The target is a TIGR01244 family protein from Alteromonas.

Target sequence: MNIRKVNQLLSVSGPLTQDELKQLARSGVKSLVNCRPDNEEPGQVPDAVLRIQASNAGLNYYFVPVKSGDYSPQAVAEFGHILLSAPEPVHAMCRTGTRVVHLWALAKLVQGVAVADIIQTGKNIGVALETVITEYQSCFQKSLDVH

Starting binder: QRERDDRRVRSLFEFFRLMMEFYIRAFEEIRRGADPDRDREYLRRLRRRLAEYLRRLHRNFRRAVRRAGGDSPEARRVLREIDRILREALRALR

All structures and binding outcomes here were computed, and none was measured.

## Mutant 1: Y23H

Y23, in the binder's first helix, rested against target A77 and H81. The predicted effect of Y23H on binding was favorable, and it became the best design so far. Histidine kept both contacts and added a hydrogen bond to H81, probably because its shorter ring brought a polar atom within reach.

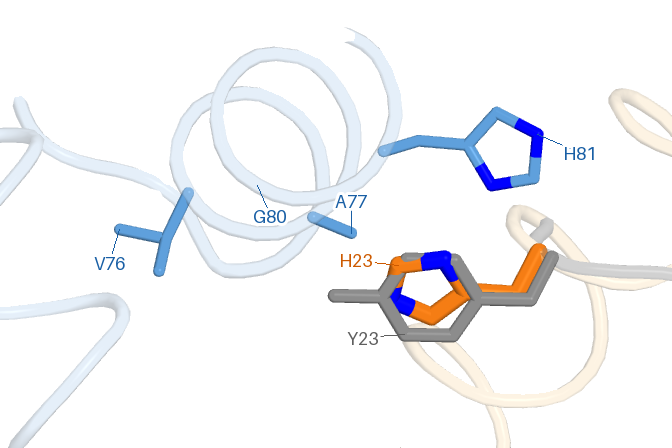
Y23H near target A77 and H81, with the old side chain gray, the new one orange and target residues blue. The close-ups each come from a single predicted structure, whose polar contacts are dashed; the text goes by what most predictions agree on, which may be fewer bonds.

## Mutant 2: R8Q/H23R/I30L/N60G

Binder R8 touched target Q141, H23 bonded to H81, and I30 grazed H81 and S85. N60, in the second helix, hydrogen-bonded to the target backbone at L109 and V110. The mutant was predicted to be far worse than the best design so far. No reliable pose emerged, so no contacts could explain the result, although glycine cannot make asparagine's side-chain bonds and tends to weaken helices.

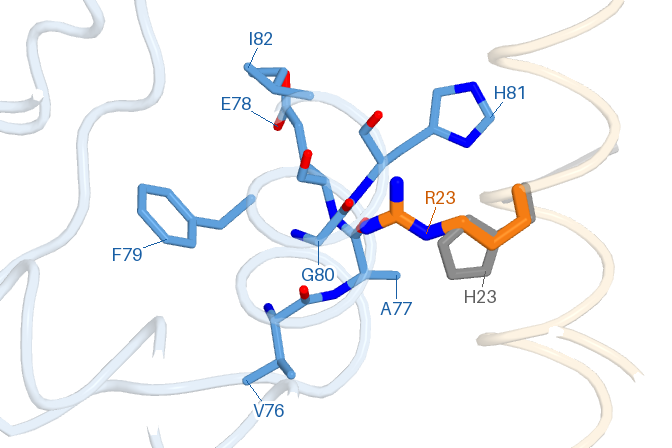
H23R laid onto the earlier design's pose, near target A77, G80 and H81.

## Mutant 3: F15L

Binder F15 sat among target P73, V110, Y136 and F140. Computationally, F15L bound comparably to the best design so far and was not kept. Leucine reached only P73 and F140, while binder L18 picked up Q74. A smaller hydrophobic side chain apparently sufficed on this patch.

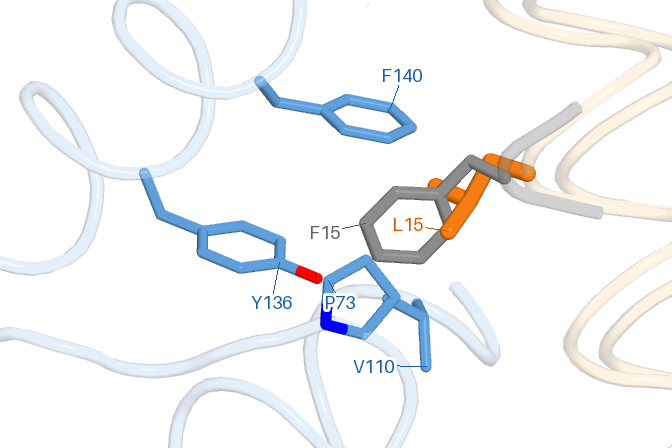
F15L with target P73, V110, Y136 and F140.

## Mutant 4: S11E/F27A/Y42F/L57Y

Binder S11 and Y42 hydrogen-bonded to the target backbone at F140 and S85, respectively. F27 brushed H81, and L57 lay against V110 and Q111. The model expected binding to fall sharply. Both hydrogen bonds disappeared, Y57 reached only V110, and binder R45 lost its salt bridge to target E88. Removing hydroxyl anchors in both helices may have hurt, but neither loss was tested alone.

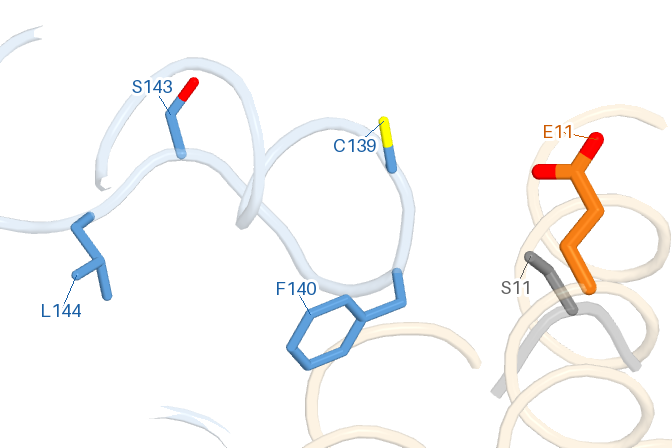
S11E beside target F140, S143 and L144.

## Mutant 5: A64L

A64, in the binder's second helix, had no lasting contact with the target. The computed effect of A64L on binding was neutral, so it was set aside. The longer side chain reached target F140, and binder F61 gained V110, but this extra hydrophobic contact brought no clear benefit by itself.

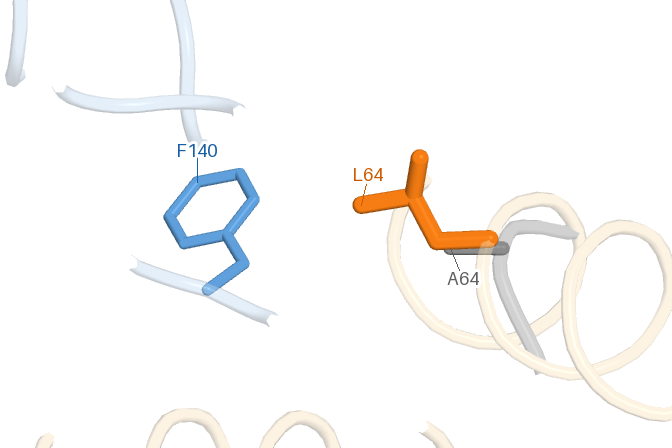
A64L with target F140.

## Mutant 6: L46P

L46, in the binder's second helix, nestled against target L84 and S85. L46P came out far worse in the predictions. Proline retained only S85, and binder S11 and Y42 lost their bonds to the target backbone. Lacking an amide hydrogen, proline probably distorted the helix as well as giving up the hydrophobic contact with L84.

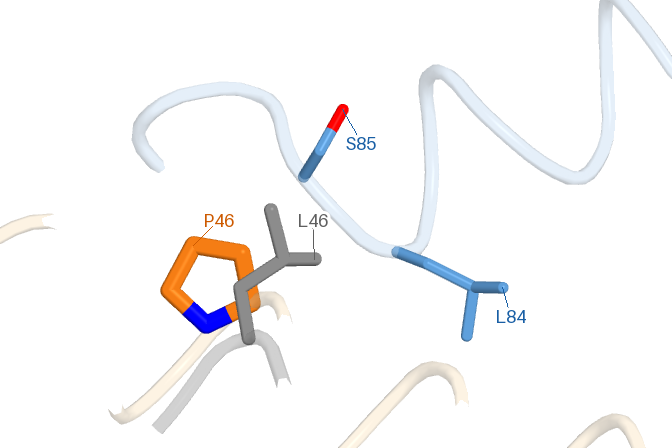
L46P with target L84 and S85.

## Mutant 7: R8M/L18K/Y53H/R56L

Binder R8 touched target Q141, L18 touched P73, Y53 covered L84 and Q111, and R56 hydrogen-bonded to Q111. In the model, the mutant bound much less favorably than the best design so far. L56 hardly reached Q111 and the S11 bond was lost, but most contacts survived and H53 formed its own bond to Q111. The contacts did not explain so large a drop, though more polar side chains beside nonpolar P73 and L84 may have contributed.

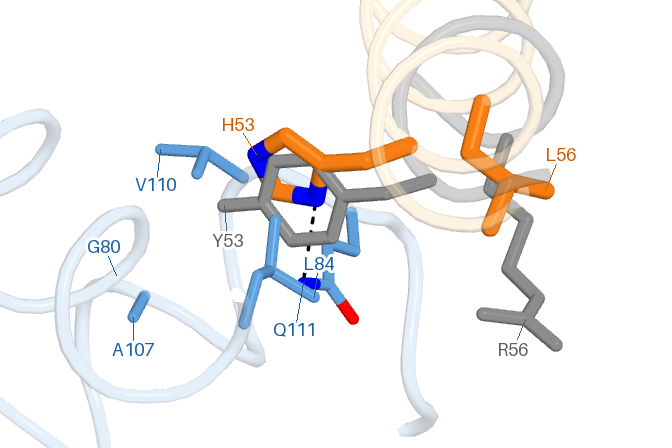
Y53H and R56L near target L84, V110 and Q111.

## Mutant 8: R7I/M19F/H23Q/L57V

Binder R7 formed a salt bridge with target D145, M19 lay against V76, A77 and V110, H23 bonded to H81, and L57 met V110 and Q111. The model expected binding to hold, and the mutations were not carried forward. I7 left the interface and V57 lost V110, while F19 kept methionine's partners. Q23 hydrogen-bonded to H81 and the A77 backbone, suggesting that an amide could stand in for histidine. The S11 bond vanished here too, so it did not appear essential.

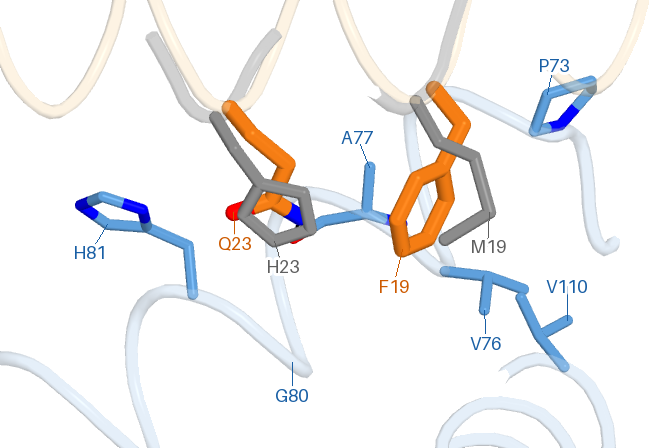
M19F and H23Q near target V76, A77, H81 and V110.

## Mutant 9: H23V/A26V/L46M/Y53K

Binder H23 and A26 both met target H81, while L46 and Y53 flanked L84. The predicted effect on binding was strongly unfavorable. The model could not place the mutant with confidence, leaving the cause open. Valine could not supply the hydrogen bond to H81, and lysine may have been a poor neighbor for L84.

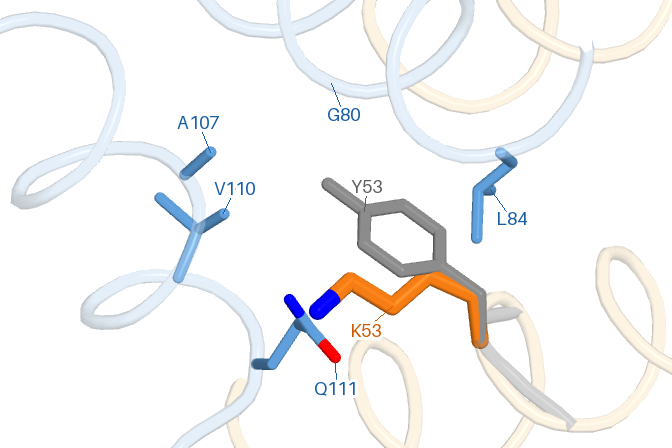
Y53K laid onto the earlier design's pose, near target L84 and Q111.

## Mutant 10: F22Y

Binder F22 lay across target A77 and E78. F22Y was predicted to be equivalent to the best design so far and was not adopted. Tyrosine kept both contacts and also touched H81. Its hydroxyl made no hydrogen bond to the target, which may be why little changed.

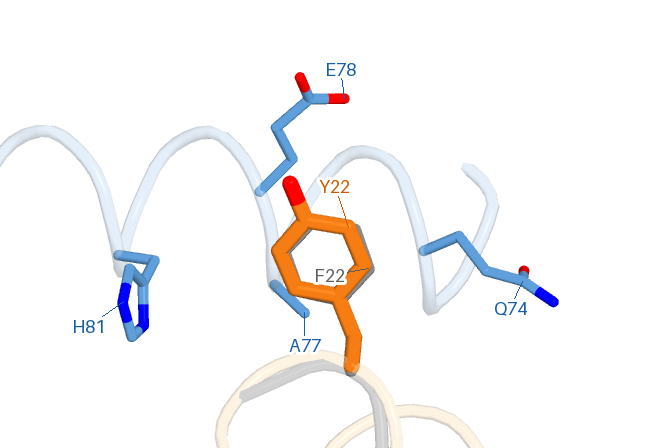
F22Y with target Q74, A77, E78 and H81.

## Mutant 11: R56N

Binder R56 leaned on target Q111 and hydrogen-bonded to it. Modelled binding of R56N was comparable, leaving the best design so far unchanged. Asparagine still touched Q111 without the bond. That bond was evidently dispensable, so its loss alone was unlikely to explain mutant 7.

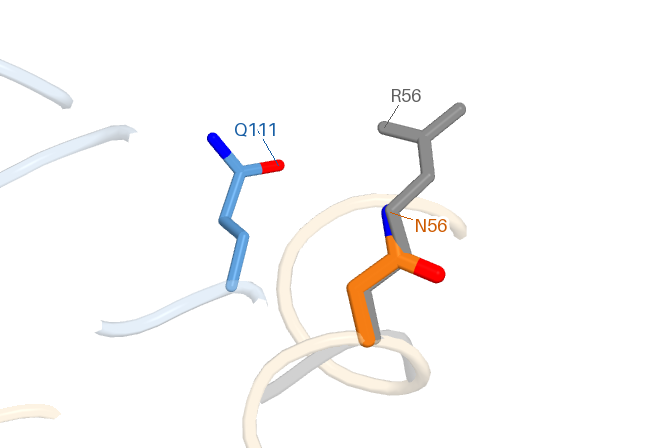
R56N with target Q111.

## Mutant 12: F22Y/H23Q/R49A/Y53L

Binder F22 touched target A77 and E78, H23 bonded to H81, and Y53 covered L84 and Q111. R49 bonded to the L84 backbone and formed a salt bridge with E88. The model expected binding to stay level, and the mutant was not kept. Q23 again bonded to H81 and A77, Y22 added Q74 and H81, and both A49 and L53 touched L84. The E88 salt bridges from binder R49 and R45 were gone. Nonpolar coverage of L84 seemed to matter more than those charges, unless gains elsewhere masked their loss.

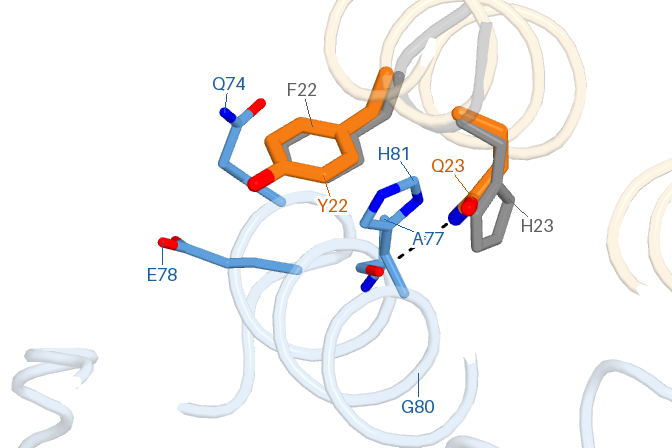
F22Y and H23Q near target Q74, A77, E78 and H81.

## Mutant 13: R7N/V9N/F22E/R49E

Binder R7 paired with target D145, V9 made no stable contact, F22 touched A77 and E78, and R49 engaged L84 and E88. The computed effect on binding was very unfavorable. Neither asparagine held onto the target, E22 shifted to Q74 and A77, E49 only skimmed L84, and binder L46 lost L84. Since mutants 8 and 12 had tolerated losing R7 and R49, a plausible cause was repulsion between the new glutamates and target E78 and E88.

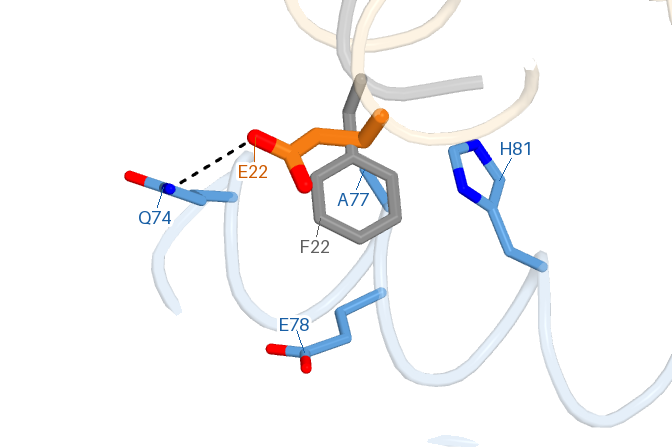
F22E with target Q74, A77, E78 and H81.

## Mutant 14: F22V/A26R/Y53V/A64L

Binder F22 touched target A77 and E78, A26 touched H81, Y53 covered L84 and Q111, and A64 had no steady partner. The prediction was better, and this mutant became the best design so far, with all four mutations carried forward. R26 formed a salt bridge with E78, as did the unchanged binder R25. V22 touched Q74, A77 and E78, V53 kept tyrosine's partners, and L64 reached F140.

The smaller V22 may have made room for the arginines to reach E78. A64L had been neutral alone and the other mutations were never isolated, so none could take the credit.

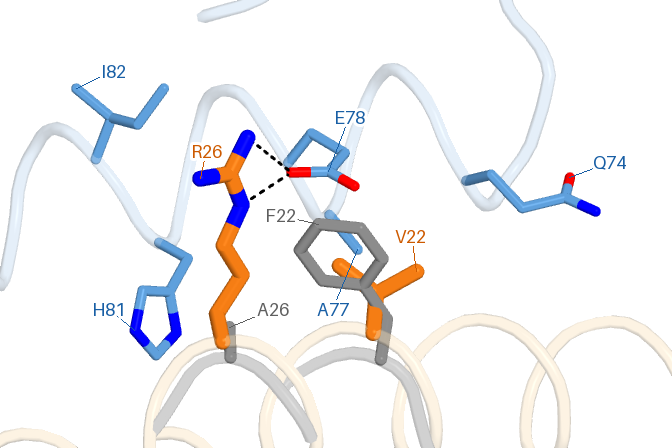
F22V and A26R near target Q74, A77, E78 and H81.

## Mutant 15: V22L/Y42F/L50I/F61L

Binder V22 touched target Q74, A77 and E78, Y42 bonded to the S85 backbone, L50 met H81, and F61 spanned V110 and F140. Computationally, the mutant bound less favorably than the best design so far. L22 and I50 kept their partners, but F42 lost the hydrogen bond, L61 fell away from the target, and binder R25 lost its bridge to E78. Any of these could have contributed, and Y42F had also appeared in the poorly rated mutant 4.

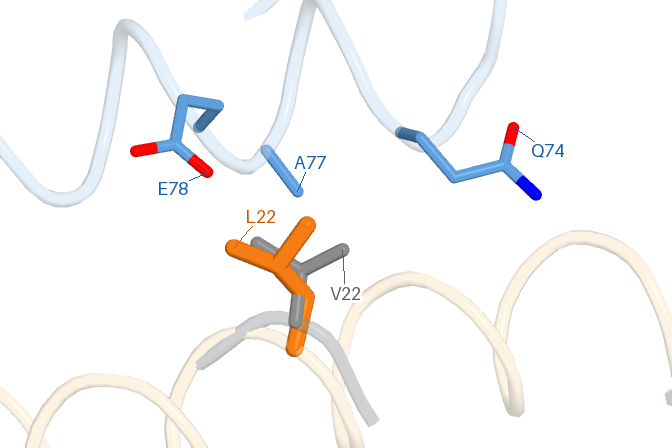
V22L with target Q74, A77 and E78.

## Mutant 16: S11Y/M19R/H23L/F61M

Binder S11 bonded to the backbone of target F140, M19 lay against P73, A77 and V110, H23 bonded to H81, and F61 touched V110 and F140. The model expected binding to drop steeply. The pose shifted, with Y11 against F140, L144 and H147. R19 kept only V110, L23 scarcely met H81, M61 lost contact, and binder F15 left P73 and Y136. A charge in the hydrophobic center, extra bulk at position 11 and the missing H81 bond were all plausible causes.

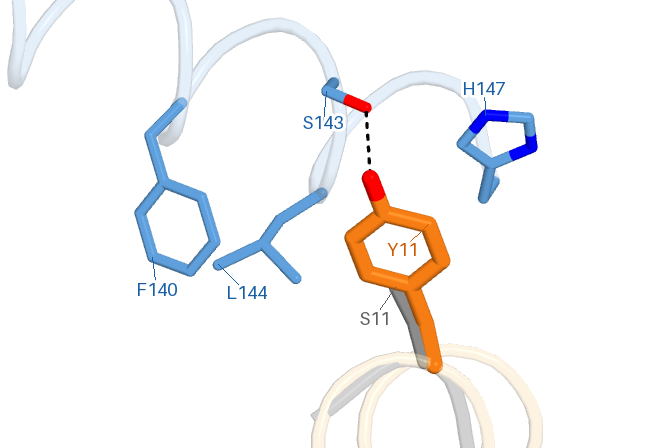
S11Y near target F140, L144 and H147, with the old binder laid onto the new pose.

## What the predictions favor

The best design overall was mutant 14, carrying F22V/Y23H/A26R/Y53V/A64L relative to the start. It was predicted to bind far better than the starting design, with a confidently modelled interface.

Final binder: QRERDDRRVRSLFEFFRLMMEVHIRRFEEIRRGADPDRDREYLRRLRRRLAEVLRRLHRNFRRLVRRAGGDSPEARRVLREIDRILREALRALR

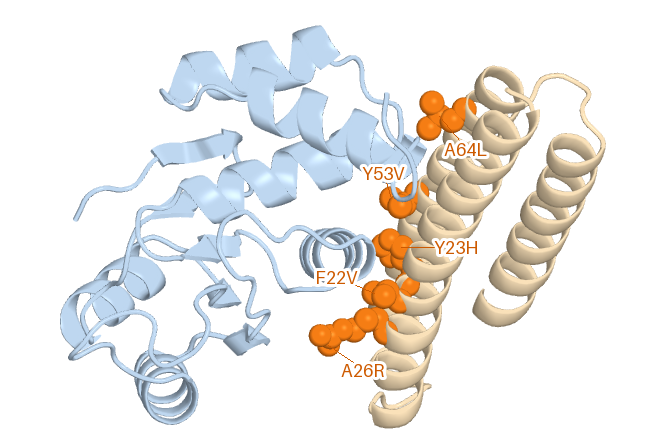
The final complex, with the target pale blue, the binder pale orange and side chains that differ from the start as orange spheres.

The predictions favored a hydrophobic center, with binder positions 15, 19, 57, 61 and 64 covering the target surface around P73, A77, V110 and F140. Size was partly negotiable, since leucine served at 15 and phenylalanine at 19, though both mutants replacing F61 fared worse. Target L84 was well served by leucine at binder position 46 and valine, leucine or tyrosine at 53.

Around that center, the predictions favored histidine or glutamine at binder position 23 to hydrogen-bond with target H81, and valine at 22 with arginines at 25 and 26 facing E78. Binder Y42 and N60 bonded to the target backbone and appeared worth keeping, although neither was tested alone. The bonds from binder R7, S11, R45, R49 and R56 seemed more expendable.

The clearest thing to avoid was proline at binder position 46. On the weaker evidence of combined mutations, the predictions also disfavored glutamate facing target E78 or E88, charge at binder position 19 or 53, and side chains at 23 that give up the bond to target H81.